# An antibody Fv against an F420-dependent oxidoreductase

The target is a TIGR03667 family, PPOX class F420-dependent oxidoreductase from Catenulisporales: MSDSSHVLPDPTTDFGAATRRRLREEEIIWLVTVNSAGVPQPNPVWFLWEPDENDEWGDGSFLIFHKDNAARLRSMRERPTVALHFDGGVHDLEVMVFTGDVEFLAADHPGAGDVPDFEAKYRARAEKYFKTTVGEAMAPYSVATRIRPAKARGF

The starting Fv: VH: EVQLVESGGGLVRPGRSLRLSCTVSGFTASLFTMSWVRQAPGKGLEWISFISNEFYGGTKEYAASVKGRFTISRDDSKNIAYLQMNSLKTEDTAVYYCTRGPPDPQGDSPNYAMIVWGQGTTVTVSS VL: DIQMTQSPSSLSASVGDRVTITCRTSQDINNMLAWYQQKPGKAPKLLIFDASHLKTGVPSRFSGSGSGTVFTLTISSLQPEDFAAYYCQQYYDSRPTFGQGTRLEIK

Backbone model:
Amino acid sequence: MSDSSHVLPDPTTDFGAATRRRLREEEIIWLVTVNSAGVPQPNPVWFLWEPDENDEWGDGSFLIFHKDNAARLRSMRERPTVALHFDGGVHDLEVMVFTGDVEFLAADHPGAGDVPDFEAKYRARAEKYFKTTVGEAMAPYSVATRIRPAKARGF
Amino acid sequence: EVQLVESGGGLVRPGRSLRLSCTVSGFTASLFTMSWVRQAPGKGLEWISFISNEFYGGTKEYAASVKGRFTISRDDSKNIAYLQMNSLKTEDTAVYYCTRGPPDPQGDSPNYAMIVWGQGTTVTVSS
Amino acid sequence: DIQMTQSPSSLSASVGDRVTITCRTSQDINNMLAWYQQKPGKAPKLLIFDASHLKTGVPSRFSGSGSGTVFTLTISSLQPEDFAAYYCQQYYDSRPTFGQGTRLEIK
């Protein structure tokens, strides 16, 4: 019985391995939402890639936090299909783009500083650039979302 | 330890110039929006100017009351912010505070609440 | 500029009282509003940002609420150290303006 409906590229290829490394290690991804006028709005965001449990392919979802007054919240509620992409990588030759729908998580979801893997990922960045903790840097970012990619593309 | 220390205040005559300095320690000034806020004797707070963090390119804004006369700047190598005040008027008499905004991890706004305040420096403009 | 109007301009109260200070804005500011406390002879201190988020280290008796054009600061049980001036500030547009202030005095 074959079930090969995976989103991420094949992990045995160079591209598939690079994709998984970037999801784990990159600190900024660009979130593109569409506002009520149909205009795309790119924003740089912090994210945690969360691989699904027991998925050897490593498919999963993005955990992203937003300010409760961010204009993109309405955009995502009304038009939940979004894109995520990294910068071009080394010499602008590495392309990685995801498309998926936003899910708003429960209002009592832990903040960024209280999600252990998120805190661990960004601890050094918060100290280096802001001289503070992840929890304090991300305190205004109280709205948690999950984005499960339906498509991934690049080279 | 995060600190802002203003200096350069004093007594000046109308029409003259004065430069205020805000010496920053405990953080890198270019990573934060820095602002000047003043308070005339017995009056409330008045925002004067800000210079945005480097993710917003250090853009500058001014209150209408000072635009064209005051210039905000930042010397990143010295970790100092400045307010150059030209063509001073008696209504510019105030305590001048330097302030710092919060962390902006996702570049969400050039404008911010003012998290850290200096002790202020007094400028008196009188004949 | 966005007009910021606080009420009341002054208020007398006793230790233990619950007080509410209101800030009205001339347009919707998307909850980009801060509250500051200033004691005589001291620099202002941030209490609340983004309308309702308590700054770390500020006592929990302080709270902020509101949306749109009307915002409130509430002190649930006044302490002796709470007698001060209070200011709201918007940072929605490129010229972040302050309210005129509210003086809270001991009765």

Numbering is sequential along each chain. Antibody residues are marked VH or VL, and unmarked residues belong to the target. All structures and binding effects are computed, not measured, and may be mistaken.

The site combines a hydrophobic patch (Trp46, Tyr129, Phe130, Met138, Tyr141) with a polar stretch (Lys67, Asp68, Asn69, Arg72). CDR-H3 spans both, while CDR-H1 rests against Tyr129 and Phe130, and VL meets Asp68, Asn69 and Pro140.

## 1. VH F27L and P105I

This mutant scores below the starting design. VH residue 27 makes no lasting contact in either form. In CDR-H3, VH Ile105 keeps the proline's hydrophobic neighbours and adds Ala137, but loses its backbone hydrogen bond to Trp46. The pose shifts, and VH Phe32 and VH Pro103 leave Phe130.

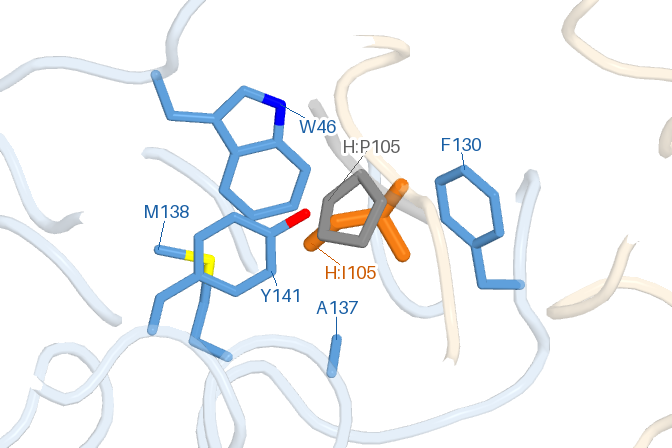
VH P105I near Trp46, Phe130 and Tyr141, with the old side chain gray, the new one orange and target residues blue. The close-ups each come from a single predicted structure, whose polar contacts are dashed; a bond that most other predictions lack is treated as absent in the text.

## 2. VH F32Q and P103Y, VL M32I

These mutations are predicted to be strongly deleterious. Originally, VH Phe32 and VH Pro103 both lie against Phe130, and VL Met32 against Asn69. The mutant cannot be placed reliably, so disturbed packing around Phe130 is only a plausible explanation.

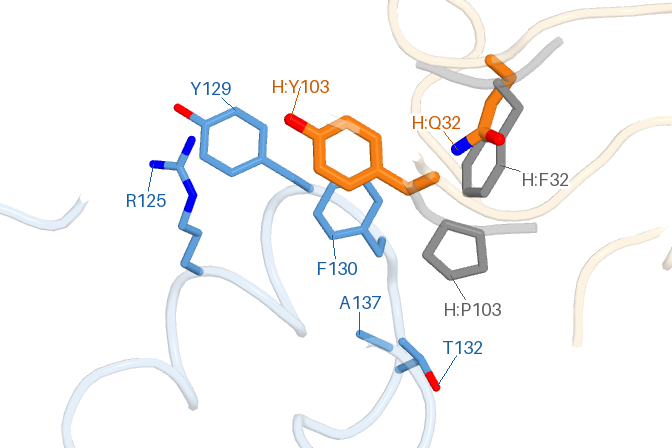
VH P103Y and F32Q laid onto the earlier pose, near Tyr129, Phe130 and Ala137.

## 3. VH P105F and D108L

The modelled interface deteriorates sharply, leaving no dependable binding geometry. Phenylalanine may crowd the space that VH Pro105 fills, and leucine cannot reproduce VH Asp108's salt bridge to Arg72 or hydrogen bond to Tyr141. Either could be responsible.

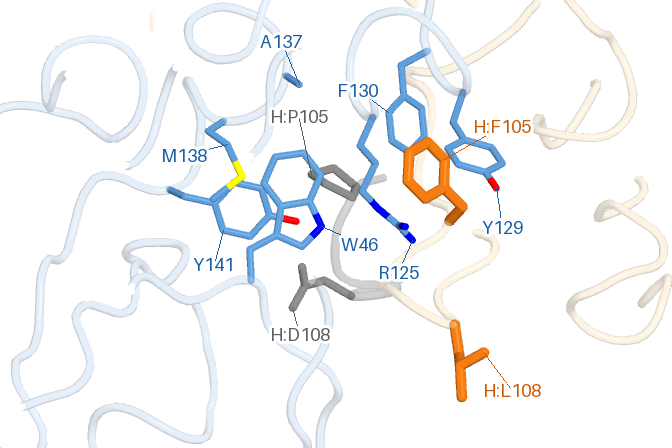
VH P105F and D108L laid onto the earlier pose, near Trp46, Phe130 and Tyr141.

## 4. VH I115E

This mutation is predicted to improve binding and gives the best design so far. Neither residue at this CDR-H3 position makes steady contact with the target. The contacts therefore do not explain the gain, though an effect on loop conformation is conceivable.

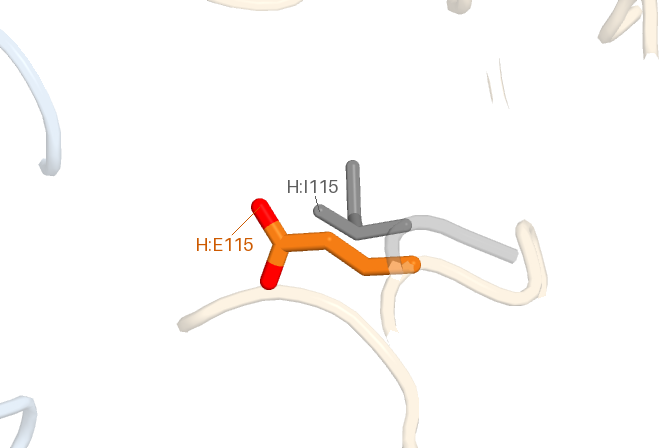
VH I115E, with no target residue near enough to show.

## 5. VH Q106N

The mutant scores far below the best design so far. VH Asn106 still hydrogen-bonds to the Trp46 backbone but no longer packs against that residue, and VH Pro105 loses Phe130. New hydrogen bonds elsewhere do not compensate. Asparagine offers the same amide one methylene shorter, so reach probably matters.

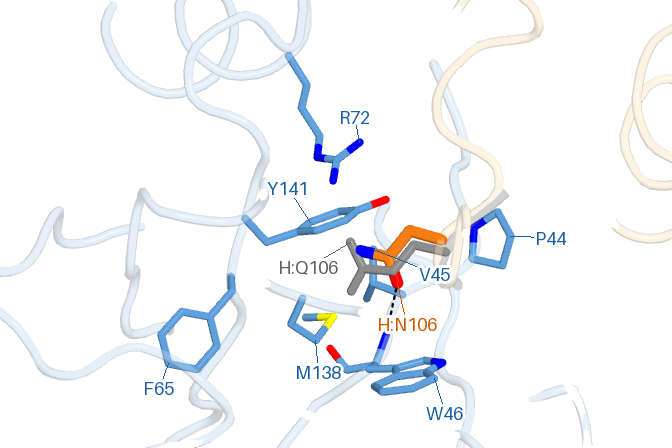
VH Q106N among Val45, Trp46, Phe65 and Tyr141.

## 6. VH P102V and Y112D, VL M32Y

The combination is predicted to be neutral and is not kept. Both VH positions stay clear of the target. VL Tyr32 sits against Asn69, which the methionine now only brushes. Hydrogen bonds form to Tyr141 and Asn69, while the one from VL His53 to Asp68 disappears, perhaps an even trade.

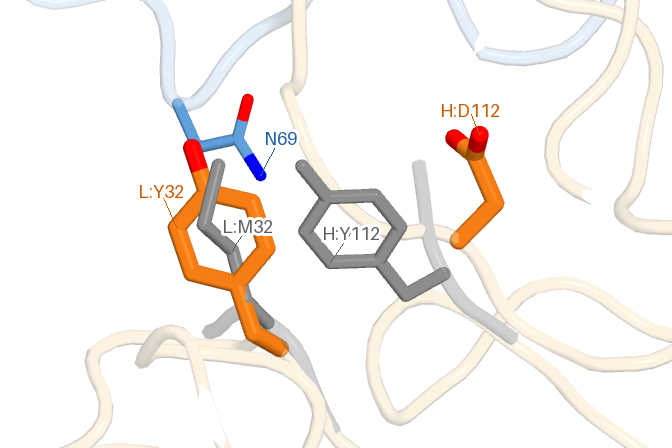
VL M32Y and VH Y112D, shown with Asn69.

## 7. VH G26D, VL N30S

The mutant scores level with the best design so far, which stands. VH residue 26 only grazes Lys131, even as aspartate. VL Ser30 loses the asparagine's hydrogen bond to the Asn69 backbone, but VL Asn31 gains bonds to Asp68 and Asn69, possibly making up the difference.

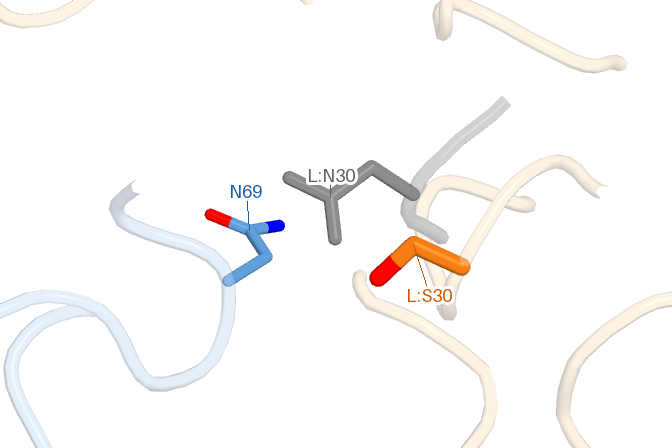
VL N30S beside Asn69.

## 8. VH T28E, VL N30S

Predicted binding is essentially unchanged, and neither mutation is kept. VH residue 28 has no persistent contact before or after. As VL Ser30 withdraws from Asn69, VL Asn31 again engages Asp68 and Asn69, suggesting that this polar edge accepts alternative partners.

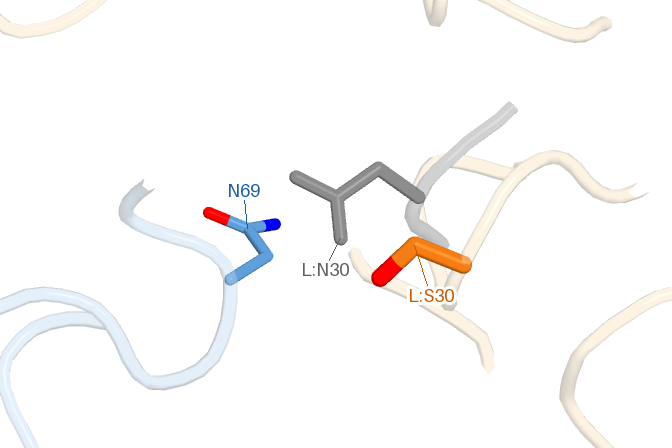
VL N30S and the neighbouring Asn69.

## 9. VH G26P, L31M and S52A

This mutant comes out ahead in the prediction and becomes the best design so far. VH Pro26 settles against Lys131, which glycine hardly reached, and may also stiffen CDR-H1. VH Met31 preserves the leucine's contact with Tyr129, while VH residue 52 in CDR-H2 remains off the interface. No mutation can be credited individually.

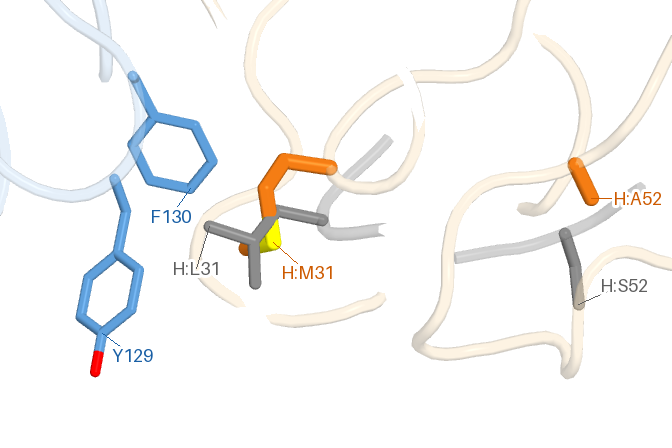
VH L31M and S52A, shown with Tyr129 and Phe130.

## 10. VH Q106N

In the updated background, this mutation is predicted to impair binding severely. VH Gln106 here hydrogen-bonds to the backbones of Trp46 and Phe65, and asparagine keeps only the bond to Trp46. The lost contact differs from that in mutant 5, but both fit a side chain that is too short.

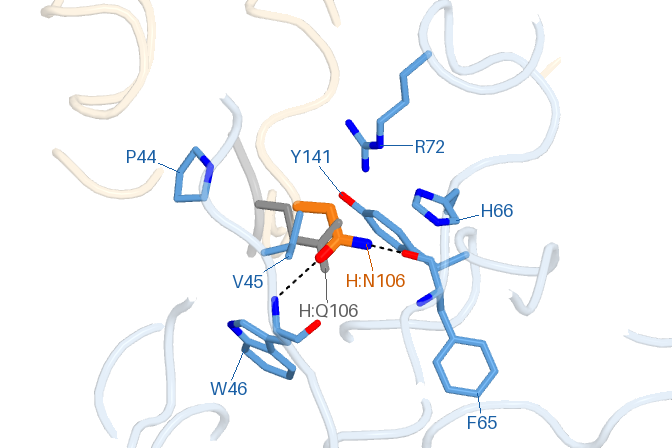
VH Q106N near Val45, Trp46, Phe65 and Tyr141.

## 11. VH T28I and Q106N, VL M32Q

The mutant falls far behind in the prediction. VH residue 28 stays out of contact, and VL Gln32 skims Asn69 as methionine did. VH Asn106 again misses the Phe65 backbone and is the likely cause, since it produces a large predicted loss on its own.

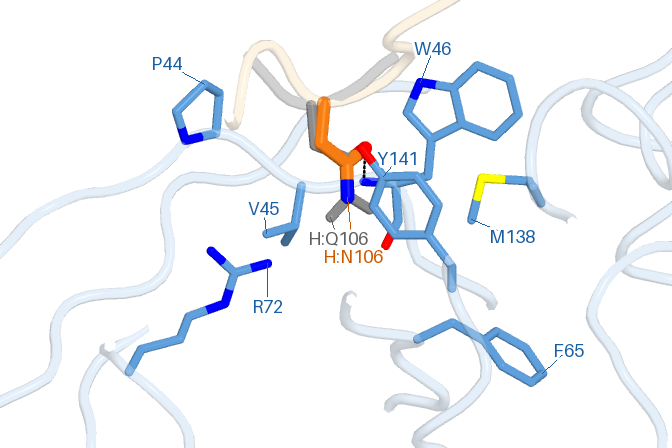
VH Q106N, shown with Val45, Trp46 and Phe65.

## 12. VH D104N and P105M

This pair scores far below the best design so far. VH Asp104 only skirts Phe130 and Tyr141, whereas VH Pro105 nestles among Trp46, Phe130, Met138 and Tyr141. Flexible methionine may fail to hold the loop's shape, but the mutant's placement is too uncertain to tell.

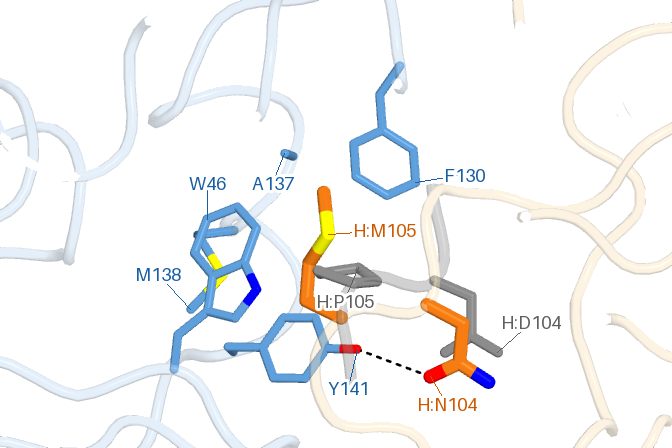
VH P105M and D104N near Trp46, Phe130, Met138 and Tyr141.

## 13. VH S109D

The mutation is predicted to be deleterious. The serine has no stable target contact, and the aspartate comes just within reach of Lys67 without forming a salt bridge. Meanwhile, VH Asp108 loses its packing against that lysine, so the added carboxylate may unsettle its neighbour.

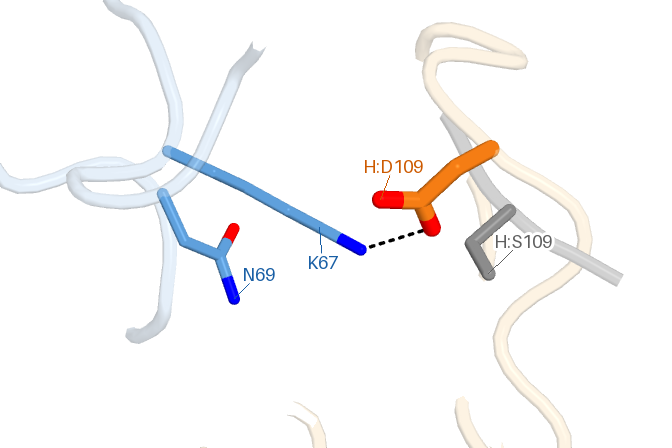
VH S109D near Lys67 and Asn69.

## 14. VH F32L

The modelled interface deteriorates greatly. VH Phe32 lies against Phe130, and leucine makes no lasting contact in its place. Hydrophobicity alone appears insufficient here, and the ring's reach and flat face probably matter.

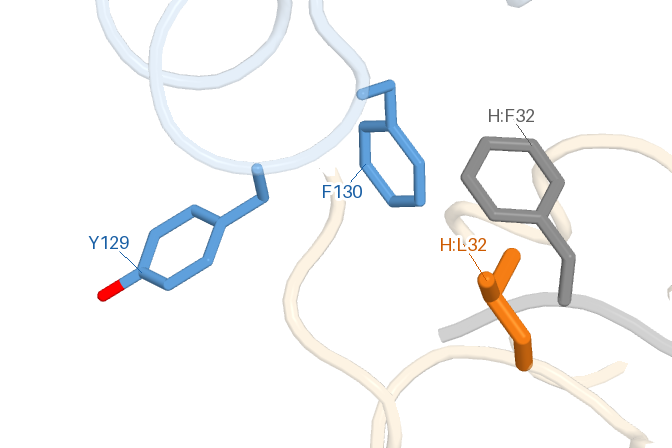
VH F32L beside Tyr129 and Phe130.

## 15. VH F27R and F32W, VL D50R

These mutations are predicted to impair binding heavily. VH Phe27 is marginal to Lys131, and VH Trp32 enlarges the ring that meets Phe130. VL Asp50, in CDR-L2, hydrogen-bonds to Asn69 but sits near the like-charged Asp68, so arginine might seem complementary. No credible pose emerges, however, and the cause stays unresolved.

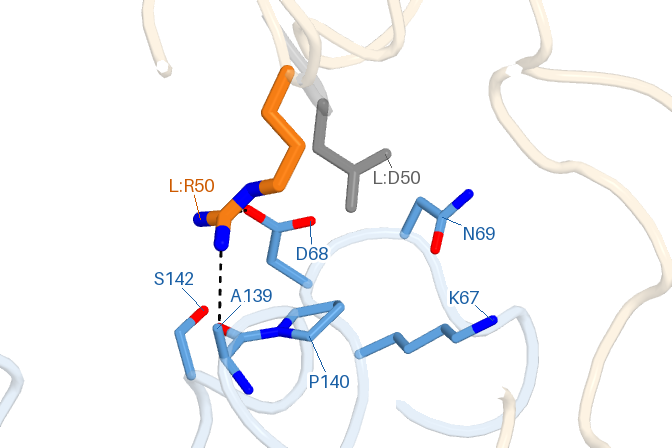
VL D50R near Lys67, Asp68 and Asn69.

## 16. VH F27Y and P105D, VL D50R

This mutant also scores far lower, and its position on the target is uncertain. VH Tyr27 adds a hydroxyl near Lys131, and VL Arg50 repeats the charge reversal. VH Asp105 would put a carboxylate among the proline's hydrophobic partners, a likely desolvation cost that is not tested separately.

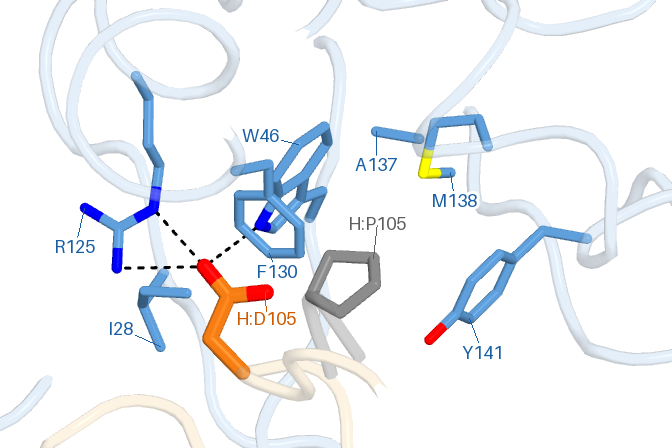
VH P105D among Trp46, Phe130, Met138 and Tyr141.

## 17. VH G107H, VL M32Q

The pair is predicted to be beneficial and is carried forward. VH His107 reaches Pro44, adding packing where glycine had none. VL Gln32 remains at the fringe of Asn69, while the VL Asn30 backbone gains a hydrogen bond to that residue. Either mutation could contribute.

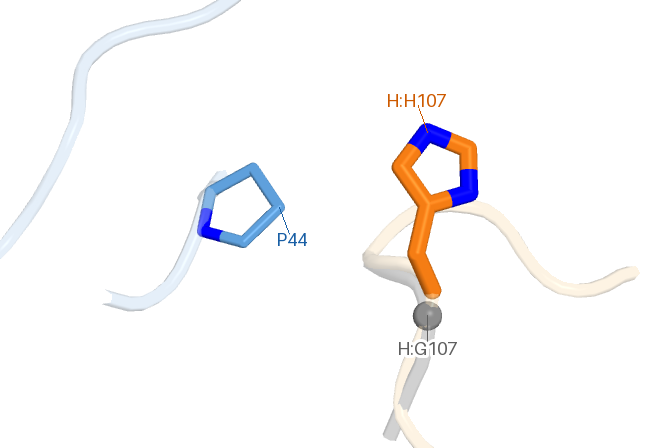
VH G107H beside Pro44.

## What the target asks of a binder

Mutant 17 is the best design overall and scores far above the start, with a confidently predicted interface. It carries VH G26P, L31M, S52A, G107H and I115E, plus VL M32Q.

Its sequence: VH: EVQLVESGGGLVRPGRSLRLSCTVSPFTASMFTMSWVRQAPGKGLEWISFIANEFYGGTKEYAASVKGRFTISRDDSKNIAYLQMNSLKTEDTAVYYCTRGPPDPQHDSPNYAMEVWGQGTTVTVSS VL: DIQMTQSPSSLSASVGDRVTITCRTSQDINNQLAWYQQKPGKAPKLLIFDASHLKTGVPSRFSGSGSGTVFTLTISSLQPEDFAAYYCQQYYDSRPTFGQGTRLEIK

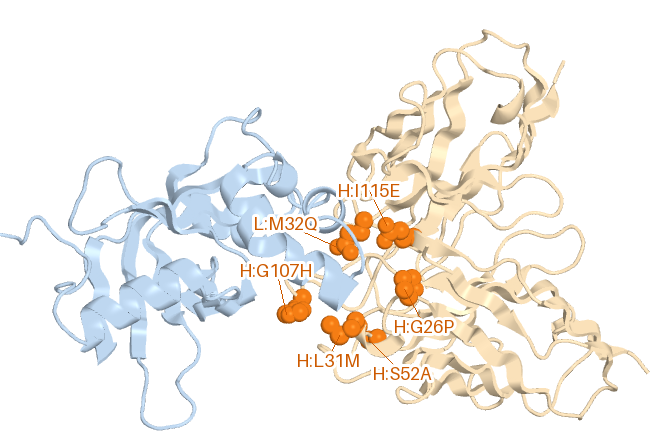
The final complex, with the target pale blue, the binder pale orange and side chains that differ from the start as orange spheres.

The predictions favor a core built on CDR-H3 and CDR-H1. The clearest requirements are glutamine at VH 106, long enough to bond to the backbones of Trp46 and Phe65, and phenylalanine at VH 32 against Phe130. VH Pro103 and VH Pro105 cover the hydrophobic patch, and VH Asp108 bonds to Tyr141 and pairs with a basic residue, now Lys67 rather than Arg72. Mutants replacing these three all score lower, though each carries other mutations too.

Around this core, the favored design sets VH Met31 against Tyr129 and VH His107 against Pro44, and keeps VH Glu115 for reasons the contacts do not reveal. VL supplies hydrogen-bonding side chains for Asp68 and Asn69, with apparent latitude at VL 30 and VL 32, while VL Phe49 and VL Thr56 rest on Pro140 and Glu136.

The predictions argue against shortening VH Gln106, trading VH Phe32 for leucine or placing aspartate at VH 109. With less certainty, they also disfavor replacing VH Pro105 or putting arginine at VL 50.